# Sequence changes in a minibinder against a sulfurtransferase

The target is a sulfurtransferase from Pseudomonadota.

Target sequence: MAMFPLLLQPDELEGRLDDRNLLIIDLCSEESYLSRHVPGAVHLDYAHIVTARPPVMGLLPDEHRLSRVLSHLGFTPESHVIAYDGEGNGRASRLLWTLEELGHERFSLLDGGLKAWLIEGHPFKEGRESRPSSHFHGHYQGNRVADKEYLLAHLLDPDVVILDARSPAEYHGEYIRAQRGGHIPGAVNFEWTRAIAQERNLRFKPINELRSSLEALGVTPDKEVICHCQTHHRSAHTCMVLKYLGYPRVKGYPGSWSEWGNDPDTPIEV

Starting binder: MFDFDFDFGDFNKDELLEQYQYFSKMAENNGNPVFSYASEFLKEALKFLNDDDDDDDKSRKKLFKEFAEMMVQFLYV

All structures and binding outcomes below come from prediction, not measurement.

Round 1. The starting binder, the first template, receives N32M and V72L. Its loop residue Asn32 hydrogen-bonds to target Tyr175 and the Ile176 backbone, while Val72, in helix 3, rests against target Tyr46 and Arg91. The variant is predicted to bind far less tightly than the template, and no reliable complex emerges. Methionine cannot replace the amide's hydrogen bonds and leucine may crowd its site, but the two effects are not separated.

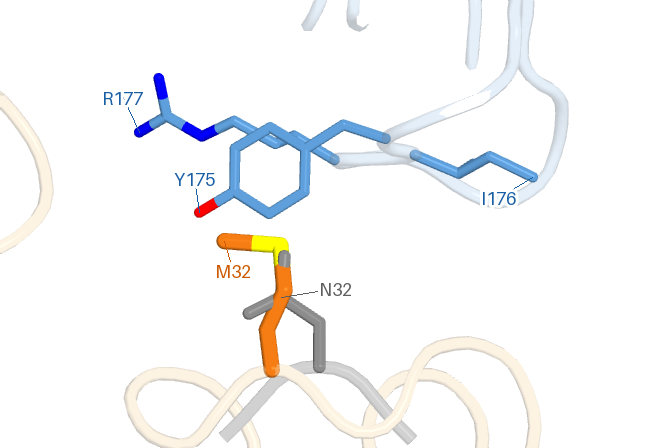
N32M near target Tyr175, Ile176 and Arg177, with the old side chain gray, the new one orange and target residues blue. In every panel, a dashed line is a polar contact in that particular model; the text goes by what most predictions agree on, which may be fewer bonds.

Round 2. The changes are M26N and N30F. Binder Met26, in helix 1, lies against target Ala178 and Gln179; Asn30, in the following loop, grazes target Ile176 and Ala178. Applied to the template, the pair strongly disfavors predicted binding. The binder's placement becomes uncertain, perhaps because asparagine lacks methionine's nonpolar reach or because the new ring does not fit.

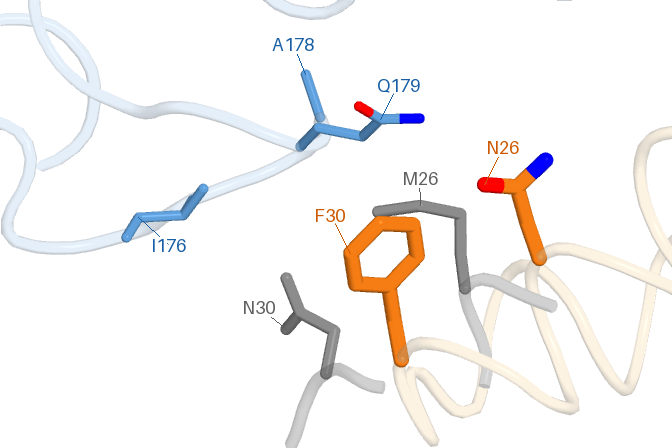
M26N and N30F beside target Ile176, Ala178 and Gln179.

Round 3. Y22T replaces a helix 1 tyrosine that contacts target Pro55 and Asn262 and hydrogen-bonds to the latter. After this change, the binder is expected to bind much more loosely. It has no dependable bound position. Aromatic rings pack well against proline, and threonine is probably too short to supply either that packing or the hydrogen bond.

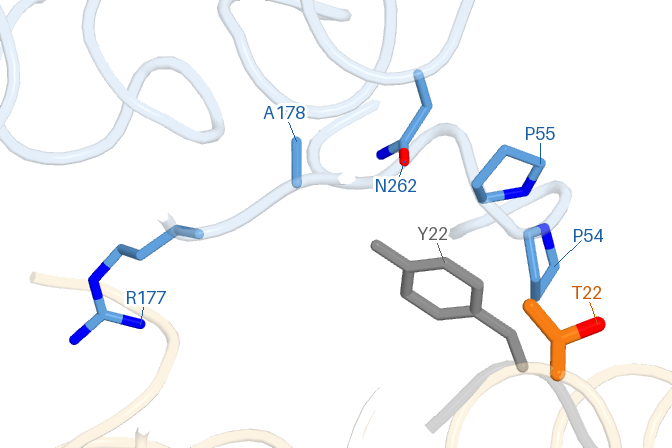
Y22T laid onto the template's pose, near target Pro54, Pro55 and Asn262.

Round 4. E69K reverses a charge in helix 3, where binder Glu69 touches target Ser29 and forms a salt bridge with target Arg91. Under this change, computed affinity moves sharply downward. No convincing complex forms, plausibly because lysine turns an attraction to the arginine into repulsion.

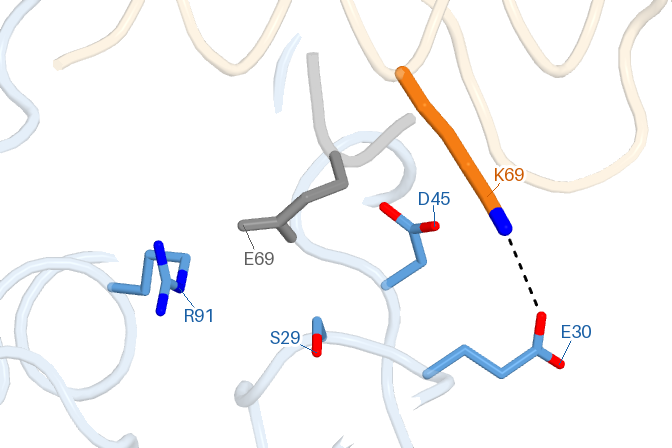
E69K with target Ser29, Glu30, Asp45 and Arg91.

Round 5. F64L alters a helix 3 phenylalanine that only brushes target His48. If tested, the variant is expected to come out ahead of the template. Leu64 makes no persistent target contact, so the contacts do not explain the gain; a smaller hydrophobic residue may let the helix settle better. F64L is carried forward in the new template.

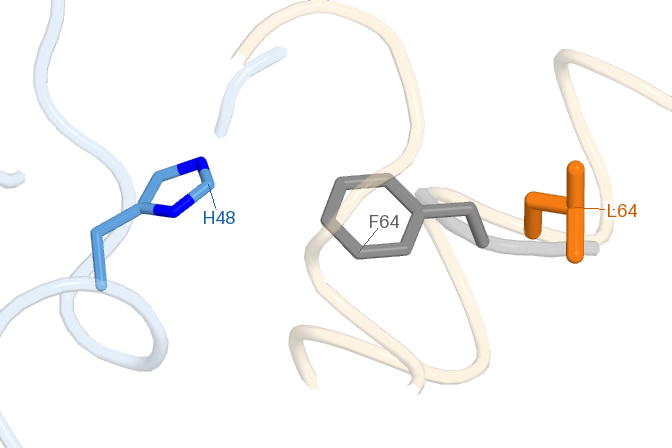
F64L beside target His48.

Round 6. F4L is combined with Y22N. Binder Phe4, in the N-terminal loop, has no lasting target contact, whereas Tyr22 engages target Pro55 and Asn262. This variant is predicted to bind far less tightly than the template and cannot be placed reliably. Given round 3, loss of the tyrosine ring is the likelier cause, though it is not isolated here.

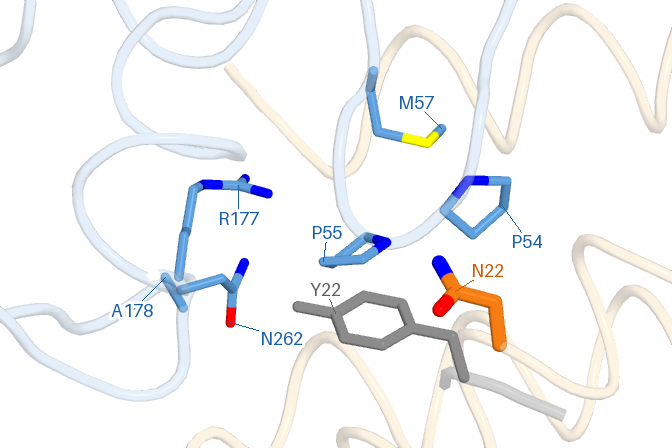
Y22N laid onto the template's pose, near target Pro55, Met57 and Asn262.

Round 7. Y22N now accompanies D3S. The binder's loop residue Asp3 has no regular partner on the target, while Tyr22 again starts against target Pro55 and Asn262. Applied to the template, these changes strongly disfavor modelled binding, leaving no well-defined complex. Every Tyr22 replacement has the same result, suggesting that a small polar side chain cannot stand in for the ring.

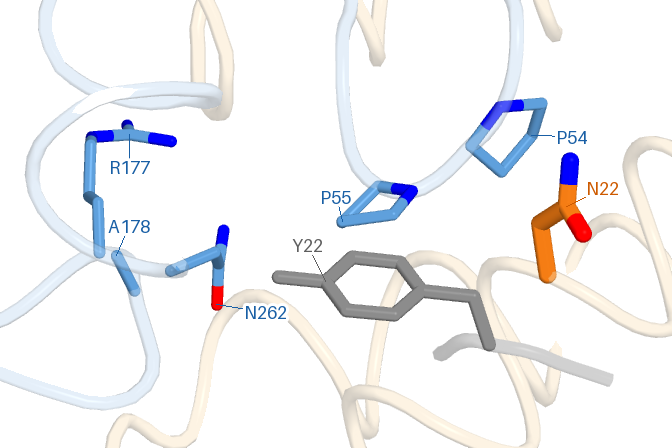
Y22N overlaid on the template's pose, with target Pro55, Arg177, Ala178 and Asn262.

Round 8. F2Y and Y76W alter opposite ends of the binder. Phe2 has no stable target contact; Tyr76, in the C-terminal loop, sits against target Val50, Thr51, Met57 and Gly58, with a backbone hydrogen bond to target His233. After these changes, the binder is expected to bind more loosely. Tyr2 remains unengaged. Trp76 keeps target Val50, Met57 and His233 but trades Thr51 and Gly58 for Tyr46. The larger ring may fit less well, even though binder Val77 gains a backbone hydrogen bond with target Gln230; a cost from F2Y is not excluded.

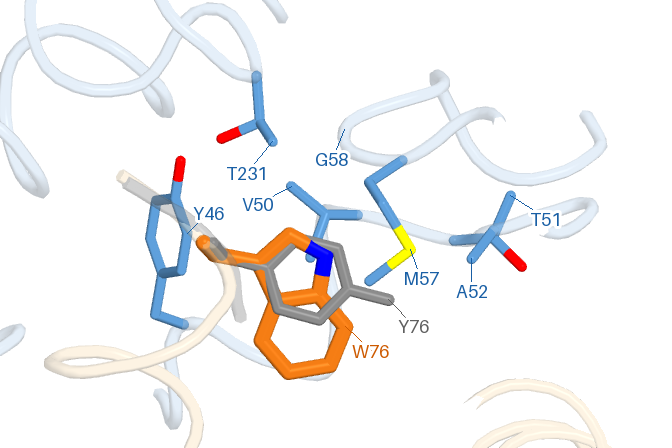
Y76W among target Tyr46, Val50, Thr51, Met57 and Gly58.

Round 9. Y76M alone replaces the ring lying against target Val50, Thr51, Met57 and Gly58. Under this change, predicted affinity falls steeply, and the bound arrangement is uncertain. Methionine is hydrophobic, but its flexible chain probably fills this site less well than a flat ring.

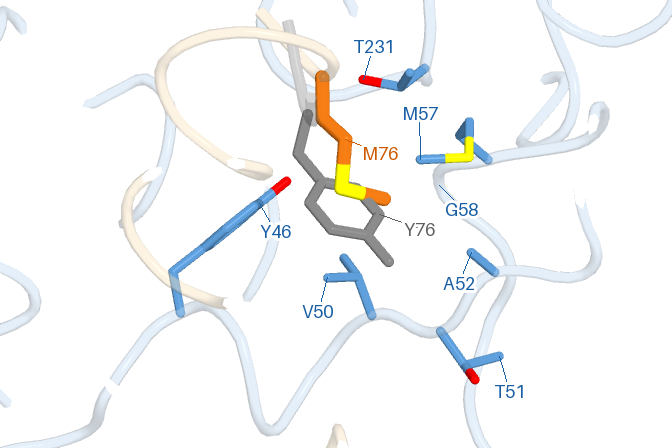
Y76M with target Val50, Thr51, Met57 and Gly58.

Round 10. The changes are D10Q and L75F. The binder's loop residue Asp10 grazes target His48, and Leu75, in helix 3, lightly touches target Met57 and Thr231. If tested, the variant is expected to come out behind the template. Gln10 skims target Ala47 and Arg65, Phe75 leans on target Met57, and binder Val77 adds a backbone hydrogen bond with target Gln230. These added contacts leave the decline unexplained.

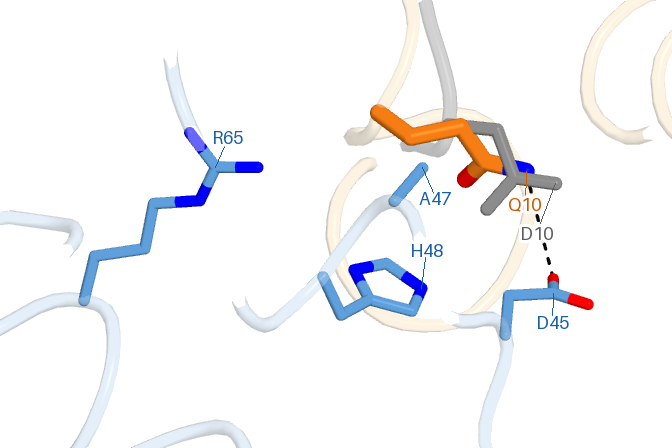
D10Q near target Asp45, Ala47, His48 and Arg65.

Round 11. K65H and E69W replace the helix 3 residues that form salt bridges with target Glu30 and Arg91, respectively. The variant is predicted to bind far less tightly than the template, with no trustworthy placement. Mostly neutral histidine and bulky tryptophan presumably forfeit both charge pairs, in keeping with round 4.

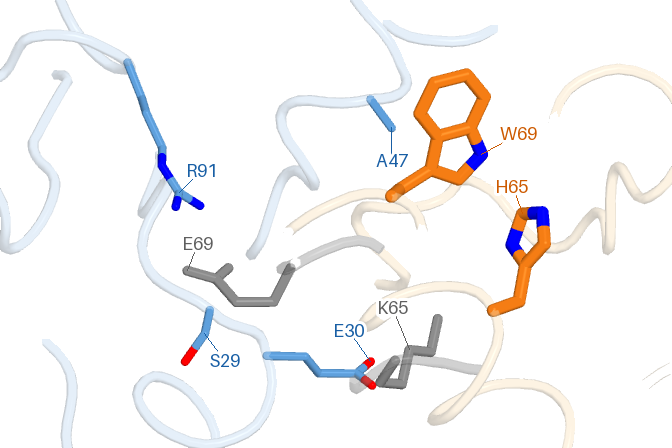
K65H and E69W laid onto the template's pose, near target Ser29, Glu30 and Arg91.

Round 12. D10N and E18N turn two binder acids into amides. Asp10 brushes target His48, and Glu18, in helix 1, contacts target Pro54. Applied to the template, the pair disfavors predicted binding. Asn18 still meets Pro54, while Asn10 has no steady partner. Binder Phe2 and Phe4 gain contacts with target Arg68 and His72, respectively, but binder Phe6 leaves His72 and binder Glu15 loses its hydrogen bond to the target Ala52 backbone. Both Asp10 replacements accompany declines, so its charge may matter, though neither is tested alone.

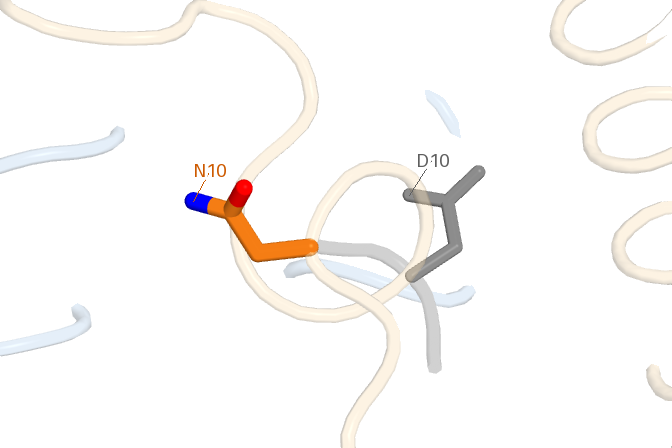
D10N, with the template binder laid onto the variant's pose.

Round 13. F2E and Q19F are applied together. Binder Phe2 has no lasting target contact, and Gln19, in helix 1, touches target Pro54 and Met57. After these changes, the binder is expected to bind tighter. Glu2 hydrogen-bonds to target His72 and contacts Ser130, while Phe19 covers target Ala52 and Pro54. Binder Asp7 gains a backbone hydrogen bond to target Arg65, and binder Phe8 meets target Asp45 and His48, although binder Glu15, Glu18 and Lys65 each give up some contact. A polar anchor for the loop and a ring on a nonpolar patch could each help. Both changes enter the template.

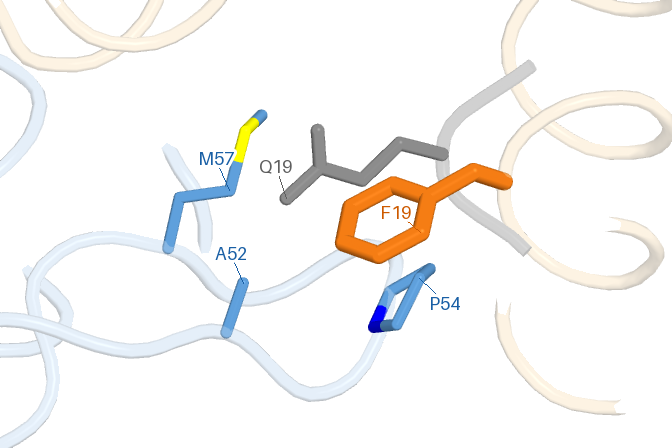
Q19F beside target Ala52, Pro54 and Met57.

Round 14. Y76M is applied to the updated template, where Tyr76 contacts target Val50 and Met57 and its backbone bonds to target His233. Under this change, computed affinity moves downward. Met76 retains those partners and adds packing and a backbone hydrogen bond with target Thr231. Among other shifts, binder Phe8 leaves target Asp45 and His48 for Val50, and binder Asn30 loses its bond to the target Ala178 backbone. The penalty is milder than in round 9, perhaps because this template is better anchored elsewhere.

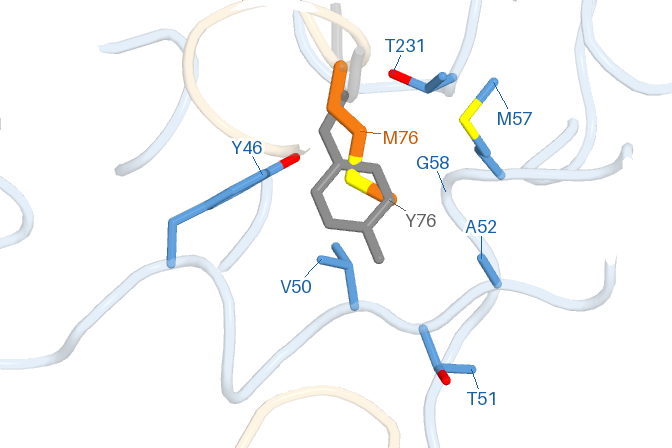
Y76M near target Val50, Met57 and Thr231.

Round 15. D3S and F4L alter the N-terminal loop, where Asp3 is unengaged and Phe4 now grazes target His43, His48 and Leu73. If tested, the variant is expected to come out about level with the template. Leu4 settles against target His48 and His72, and binder Met1 reaches target Ser130. The hydrogen bond to the target Ile176 backbone passes from binder Asn32 to Asn30. These exchanges appear to balance, and the template stays.

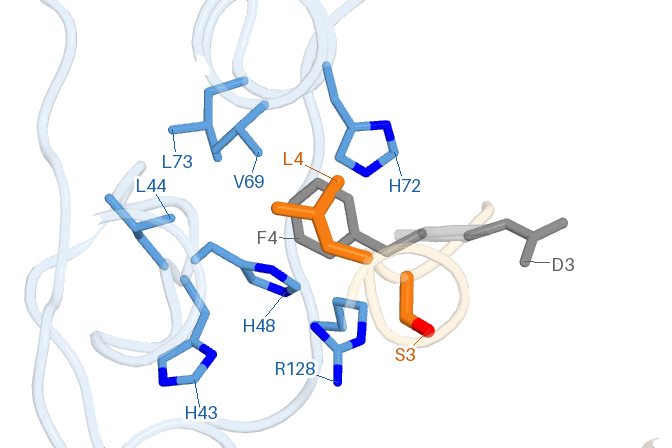
D3S and F4L with target His43, His48, His72 and Leu73.

Round 16. D3S is paired with F48W in helix 2; neither original binder residue holds a target contact. The variant is predicted to bind about as tightly as the template and is not retained. Binder Asn30 gains a hydrogen bond to the target Ile176 backbone, but Ser3 and Trp48 stay off the interface, which probably explains their tolerance.

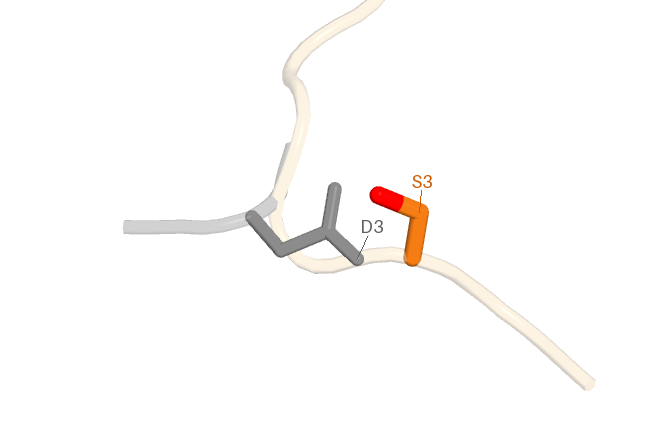
D3S, with the template binder laid onto the variant's pose.

Round 17. F4L alone replaces the ring that skims target His43, His48 and Leu73. Applied to the template, it is roughly neutral for predicted binding and is not kept. Leu4 again contacts target His48 and His72, suggesting that either hydrophobic side chain serves here.

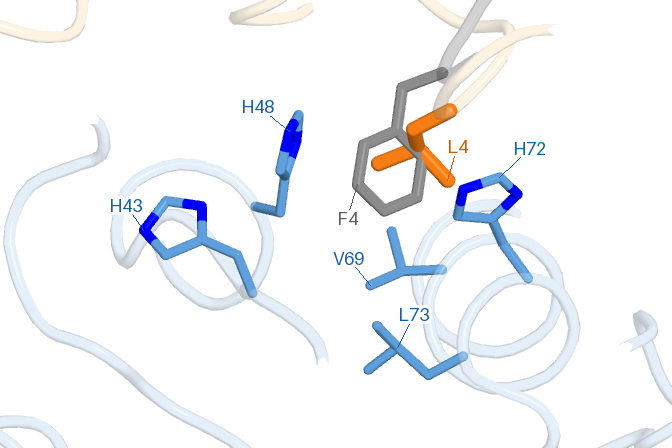
F4L near target His43, His48, Val69, His72 and Leu73.

The best design is the round 13 variant, which carries F2E, Q19F and F64L and is predicted to bind far better than the starting binder.

Final binder: MEDFDFDFGDFNKDELLEFYQYFSKMAENNGNPVFSYASEFLKEALKFLNDDDDDDDKSRKKLLKEFAEMMVQFLYV

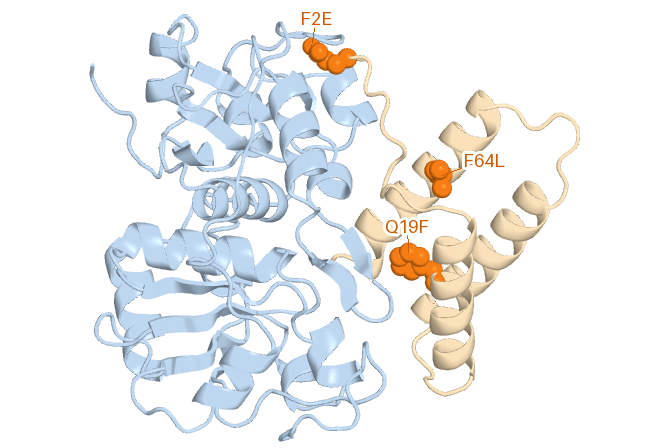
The final complex, with the target pale blue, the binder pale orange and the side chains that differ from the start as orange spheres.

The predictions favor tyrosine at binder positions 22 and 76, the first against target Pro55 and Asn262, the second against target Val50 and Met57. They also favor an acid at binder position 69, which pairs with target Arg91 in the starting complex, and, less certainly, Lys65 opposite target Glu30. Leucine is preferred to phenylalanine at binder position 64. Glu2 near target His72 and Phe19 on target Ala52 and Pro54 are favored as a pair.

The modelled interface also rests on binder Met26, Asn32 and Phe35 along the target loop from Tyr175 to Gln179, on Val72 against target Tyr46, and on backbone hydrogen bonds from the binder's C-terminus to target Thr231 and His233. Evidence for keeping a nonpolar Met26, amides at 30 and 32, a compact Val72 and an acidic Asp10 comes only from combined changes. Binder positions 3, 4 and 48 tolerate serine, leucine and tryptophan, respectively. The predictions argue most clearly against small polar residues at 22, a positive charge at 69, and methionine, and probably tryptophan, at 76.